Biochemist: How does a small protein grip a surface where greasy side chains lie among charges and exposed backbone? That is the problem posed by this putative URI-domain endonuclease from Pseudomonadota.

The target sequence: MSGEGSHQWFVYLMQCADGSFYTGVTTDLARRVRQHNGEIVGGAGYTRGRRPVDLVWSEACNDRSEAQKREYVVRRSPRSEKFKLAASYSQPRRGSAS

The starting minibinder: QLTEEQLRRRTHRRIAYPKIRRLLEAAENGSGGEFSGENAKIYIEFSYNKAMRHLAEAEDYELYRLIRRRFGQ

The two are predicted to dock like this:
């Protein structure tokens, strides 16, 4: 069953060049990374001064409202929790082949 | 071509550089940097893995091999 016409909401975590984390939501992770890095228009003021940024974690959510609730929780999480999310998730995403 | 492709490769190298710098800092300071215990181990592994991915995307295989030799395995 193809997902044609559907869009998937994500909560994501970006690591900025200074090591800080930025939390947001999007329906297109690859495009959002390019926006934050200034490759295409539409970024955030916070990340503009801290480029380059790197996508380090994401989580699929059922809809926008759930993504925003999840975003609030992740944004308030301690730095150690953000590292744990990024470390465990980046392995599966980087090895997504196969 | 000196346009978008080379800029994208440069961007990937630029993303990798802060992570490499922190790996070097950790090696120089031992365990006395801003991270300790489990958080330090998580940060080092995370930084290494992400740096290596970005060096590969930049096709900077010379630096890729140097960093893998020093921090890999």

Structural biologist: It has to cover nonpolar atoms without stranding polar ones. All structures and outcomes here are computed predictions, and no binding is measured. Residues are the binder's unless I assign them to the target.

Biochemist: What's the binding outcome of F35Y+F46S?

Structural biologist: A large predicted reduction. F35 originally rests on target F83, and F46 on target Q15, V56 and A86; the mutant has no reliable placement. Adding a hydroxyl to one ring and removing the other may spoil nonpolar packing.

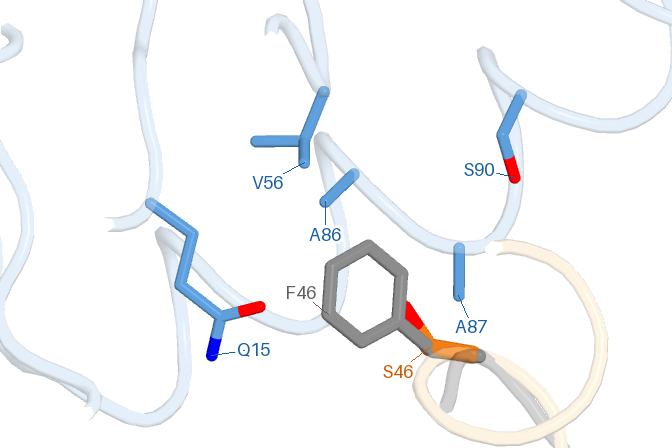
F46S overlaid on the earlier pose near target Q15, V56 and A86, with the old side chain gray, the new orange and target residues blue. Here and below, any dashes link polar atoms that lie close in one sampled model; the text counts only contacts that most of the models share.

Biochemist: Does K19Y+K50R+H54N strengthen binding?

Structural biologist: Yes, in the prediction, making this the best design so far. Y19 trades lysine's salt bridge to target D54 for a hydrogen bond and still bonds to target Q15. R50 keeps the bridge to target D54 but loses a backbone bond to target L55, while N54 only grazes the aspartate that histidine bonded to. No mutation can be credited alone, and all carry forward.

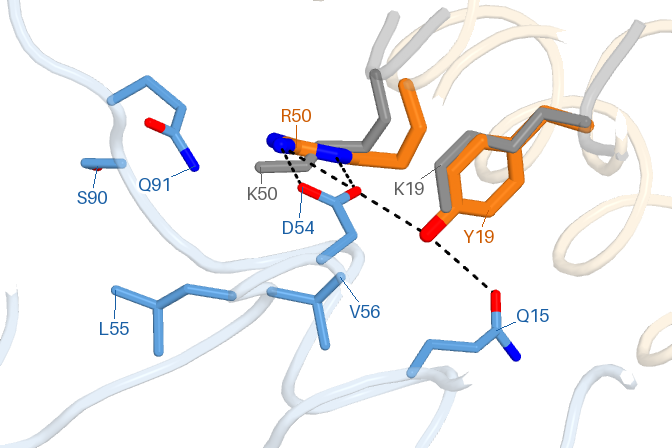
K19Y and K50R beside target Q15, D54 and L55.

Biochemist: Is binding better after Y43F+F46Y+R50Y, or not?

Structural biologist: It's predicted to be far worse, with no dependable pose. Beforehand, Y43 and F46 both touch target F83, and R50 pairs with target D54. Losing that charge, or pushing a hydroxyl into the nonpolar patch, could be responsible.

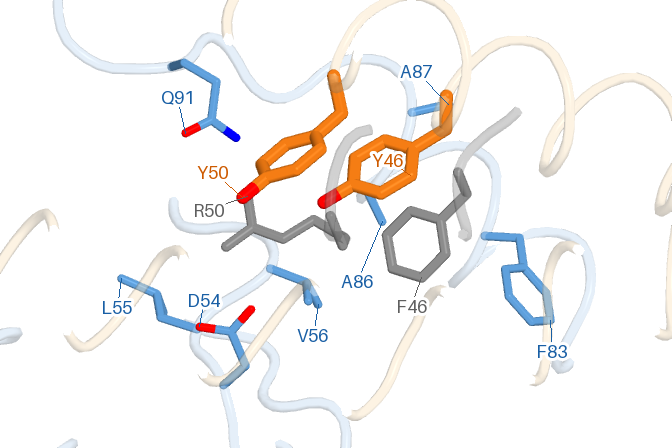
F46Y and R50Y near target D54, V56 and F83.

Biochemist: What comes of L24I+F46V+L66E?

Structural biologist: A predicted improvement, so all are kept. V46 retains phenylalanine's contacts with target F83, A86 and A87, while R50 takes over against target V56. A compact hydrophobic group seems sufficient. Positions 24 and 66 make no lasting target contact, though they might affect the fold.

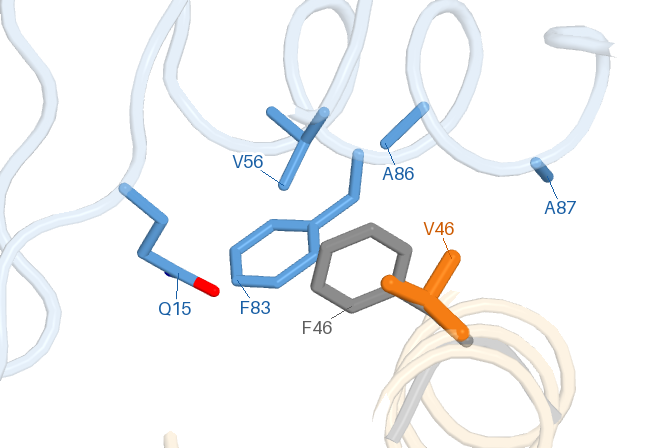
F46V among target V56, F83, A86 and A87.

Biochemist: Does G32A+E34D+E57L tighten binding?

Structural biologist: No, modelled binding gets much weaker. The shorter D34 keeps the salt bridge to target R79 but stops lying against it, and F35 loses target R79 and S80, despite gains elsewhere. Positions 32 and 57 stay off the target, although replacing glycine may reshape the loop.

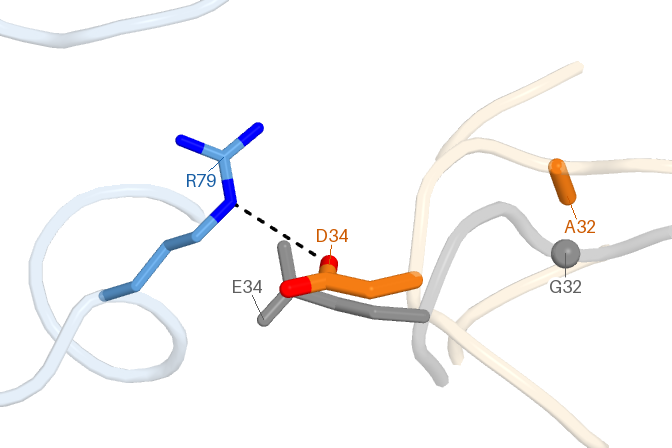
E34D and G32A with target R79.

Biochemist: Is binding better after E4Q+R8K+I15K?

Structural biologist: No, it's computed to be far worse, and the placement becomes uncertain. Previously E4 pairs with target R34, R8 brushes target E39, and I15 covers target P52, V53 and D54. Burying lysine there is probably costly, and glutamine cannot keep E4's salt bridge.

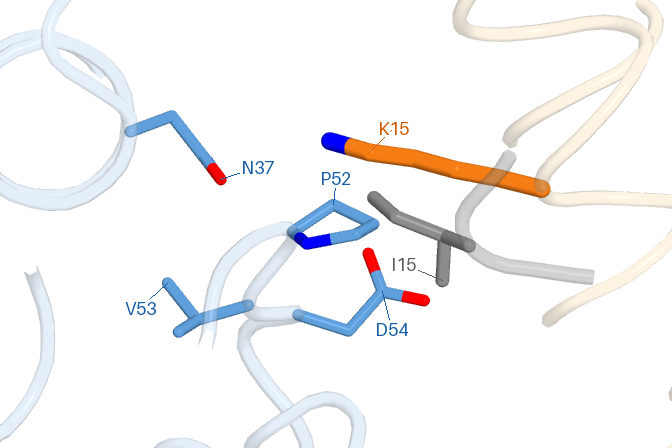
I15K beside target P52, V53 and D54.

Biochemist: What's the outcome of E5I+Y19D?

Structural biologist: A steep predicted drop, leaving no trustworthy pose. E5 has no steady partner, but Y19 hydrogen-bonds to target D54. Aspartate would remove the ring and set like charges together.

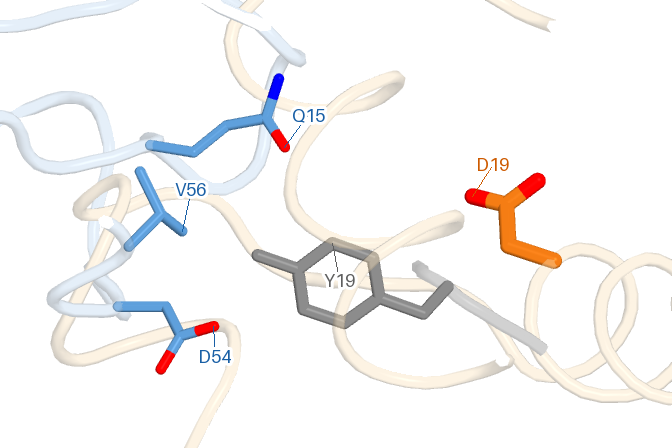
Y19D overlaid on the earlier pose near target Q15 and D54.

Biochemist: Does E34Q+E57D strengthen binding?

Structural biologist: No, expected binding is far weaker, with no settled arrangement. E57 has no steady contact, whereas E34 lies along target R79 in a salt bridge. Glutamine is similar in size but neutral, suggesting the charge matters.

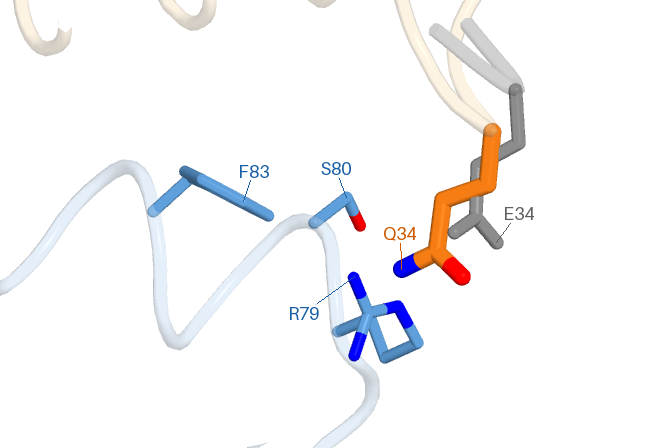
E34Q overlaid on the earlier pose near target R79.

Biochemist: Is L7I+F35H better, or not?

Structural biologist: Far worse, by prediction, and it can't be placed reliably. L7 is outside the interface, but F35 nestles against target R79, S80 and F83. Histidine's smaller, more polar ring probably suits that surface poorly.

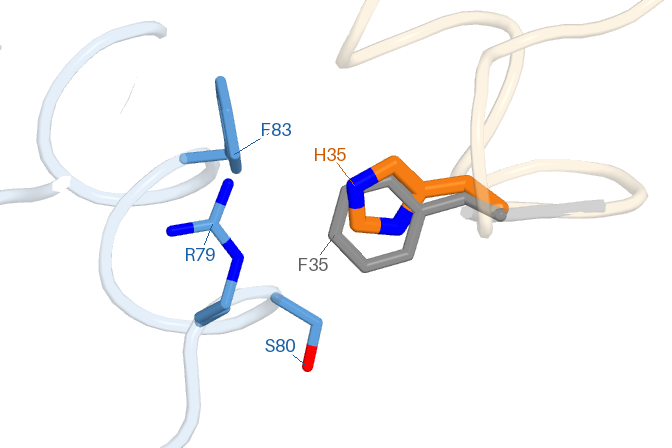
F35H overlaid on the earlier pose near target R79, S80 and F83.

Biochemist: What does N39D+N49K do to binding?

Structural biologist: It improves predicted binding, and both mutations join the best design so far. Position 39 still only skims target S80 and K84. Unlike asparagine, K49 reaches the backbone of target A87 and Y89, plausibly donating hydrogen bonds to carbonyls. R53 also gains a bond to target Q91.

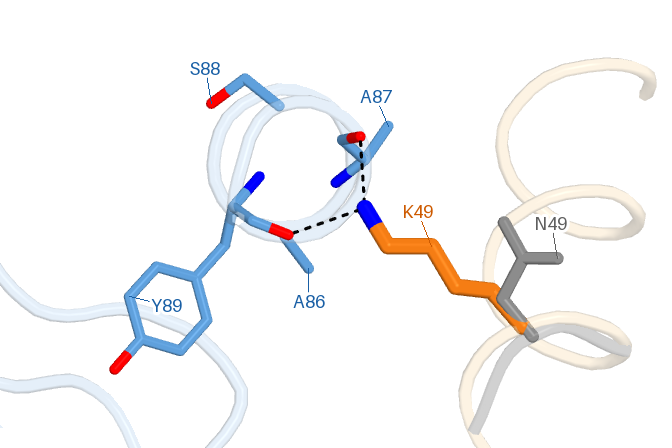
N49K beside target A87 and Y89.

Biochemist: Does E34Q+D39E+K49D strengthen binding?

Structural biologist: No, computed binding weakens greatly, and the binder shifts. Q34 loses target R79, E39 merely grazes target F83, and D49 gives up lysine's backbone bonds, as expected of a carboxylate with no hydrogen to donate.

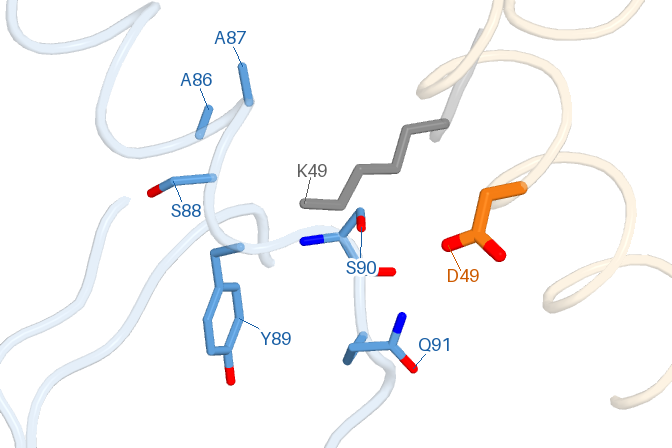
K49D near target A87 and Y89.

Biochemist: Is binding better after I15N+F35Q+E57Q?

Structural biologist: No, the prediction is far worse, without a credible pose. E57 only brushes target R94, but I15 sits on target P52 and V53, and F35 on target F83. Polar amides are probably poor substitutes for those hydrophobic groups.

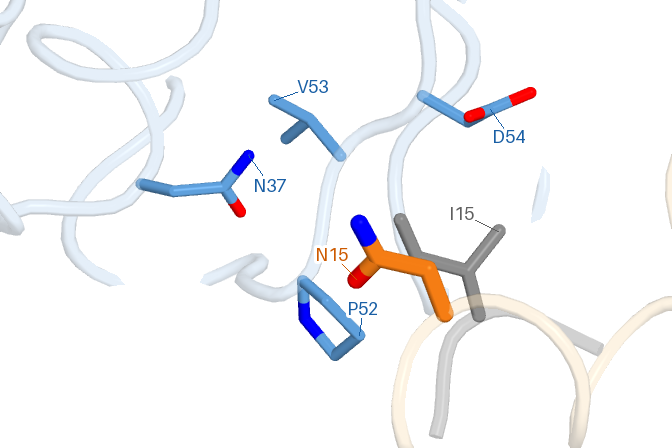
I15N beside target P52, V53 and D54.

Biochemist: What's the outcome of E5Y+R8N+R50L?

Structural biologist: A large modelled reduction, with the docking unresolved. E5 and R8 lie near target R94. By now R50 bridges to target D54, bonds to target L55 and Q91, and leans on target V56. Leucine could supply only the packing, which may explain the loss.

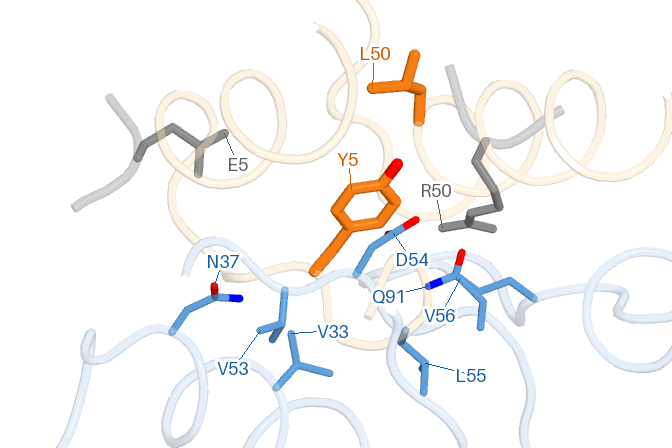
R50L and E5Y overlaid on the earlier pose, with target N37, D54, L55 and Q91.

Biochemist: Does E4A+R14E+R53K strengthen binding?

Structural biologist: No, it's predicted to weaken sharply. A4 forfeits the salt bridge to target R34, and position 14 still just skims target P52. K53 touches target Q91 but loses arginine's hydrogen bonds to target Q91 and P92, perhaps because an amine cannot span acceptors as guanidinium does.

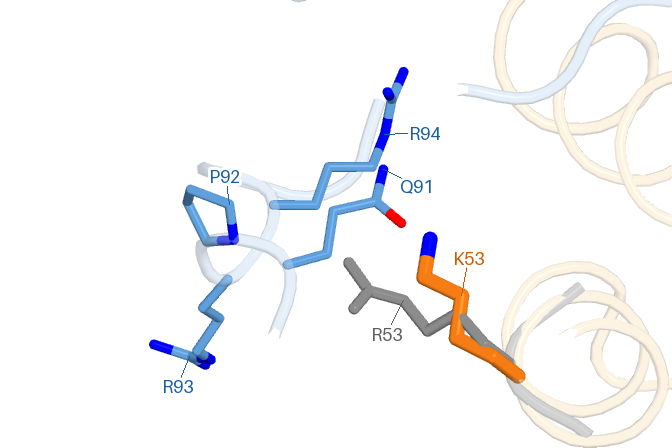
R53K beside target Q91 and P92.

Biochemist: Is R8K+E34D+I42Y better, or not?

Structural biologist: Not better; predicted binding is worse. K8 leaves the like-charged target R94, and Y42 adds target A87 to isoleucine's contacts with target F83 and K84. But D34 keeps only its salt bridge to target R79, and R53 loses a bond to target Q91. Those losses may outweigh the extra coverage.

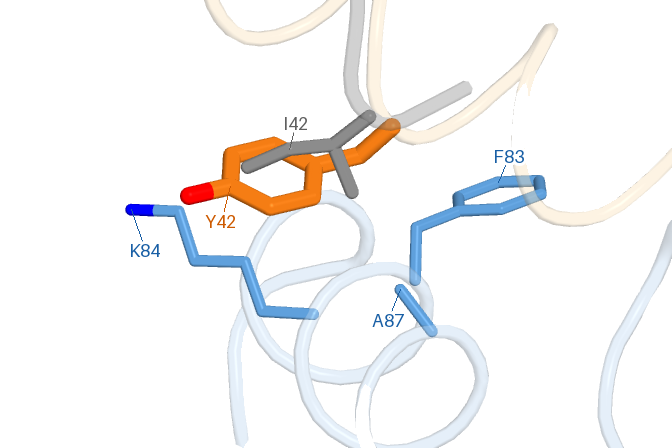
I42Y against target F83, K84 and A87.

Biochemist: What happens with P18N+F35L?

Structural biologist: A large computed reduction. Position 18 stays marginal near target A17, while L35 loses phenylalanine's hold on target R79, S80 and F83. Neighbouring packing loosens too, so hydrophobicity without the flat ring may be insufficient.

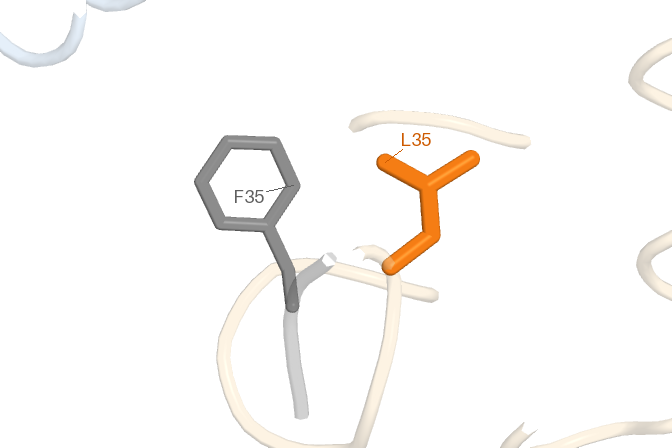
F35L, with the old binder overlaid on the new pose.

Biochemist: Does E4I+Y19V+R22L strengthen binding?

Structural biologist: No, expected binding is much weaker, and no convincing complex emerges. These hydrocarbon side chains cannot reproduce E4's bridge to target R34, Y19's bonds to target Q15 and D54, or R22's bond to target Q15.

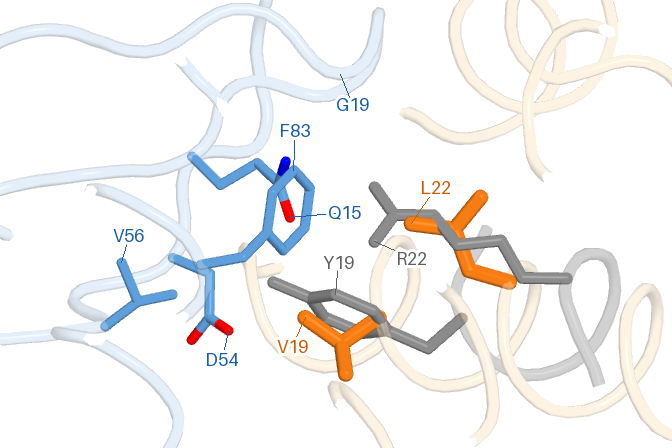
Y19V and R22L overlaid on the earlier pose near target Q15 and D54.

Biochemist: Is binding better after I15L+F35S+K49M?

Structural biologist: No, it's modelled as far worse, with no secure placement. Serine removes the ring against target F83, and methionine cannot make lysine's backbone bonds. Whether leucine could replace I15 against target P52 and V53 stays open.

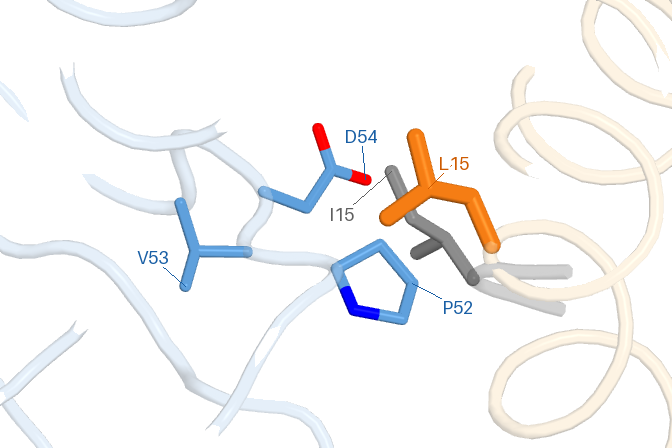
I15L beside target P52, V53 and D54.

Biochemist: Which design is best overall?

Structural biologist: The one carrying K19Y+L24I+N39D+F46V+N49K+K50R+H54N+L66E. It is predicted to bind far better than the start, with a confidently modelled interface.

Its sequence: QLTEEQLRRRTHRRIAYPYIRRLIEAAENGSGGEFSGEDAKIYIEVSYKRAMRNLAEAEDYELYREIRRRFGQ

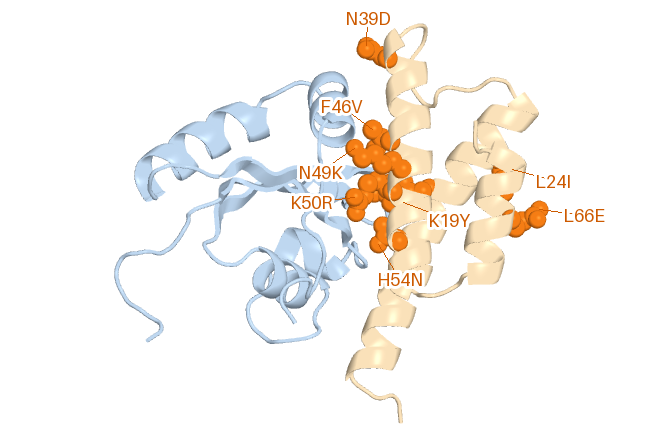
The final complex, with the target pale blue, the binder pale orange and side chains that differ from the start as orange spheres.

Biochemist: So what does this target want from a binder?

Structural biologist: The predictions favor a hydrophobic cluster around target F83, built from the F35 ring, I42, Y43 and a compact V46, with I15 covering target P52 and V53. Around these, they favor matched polar groups: Y19 and a positive R50 at target D54, R22 at target Q15, and glutamates at 4 and 34 facing target R34 and R79. Long donors, K49 and R53, reach the target backbone between A87 and P92.

Because the mutations come in groups, each preference is an inference. Still, the predictions argue against replacing F35, putting polar groups at 15 or 46, shortening or neutralizing E34, placing acids at 19 or 49, and swapping hydrogen-bonding side chains for plain hydrocarbon.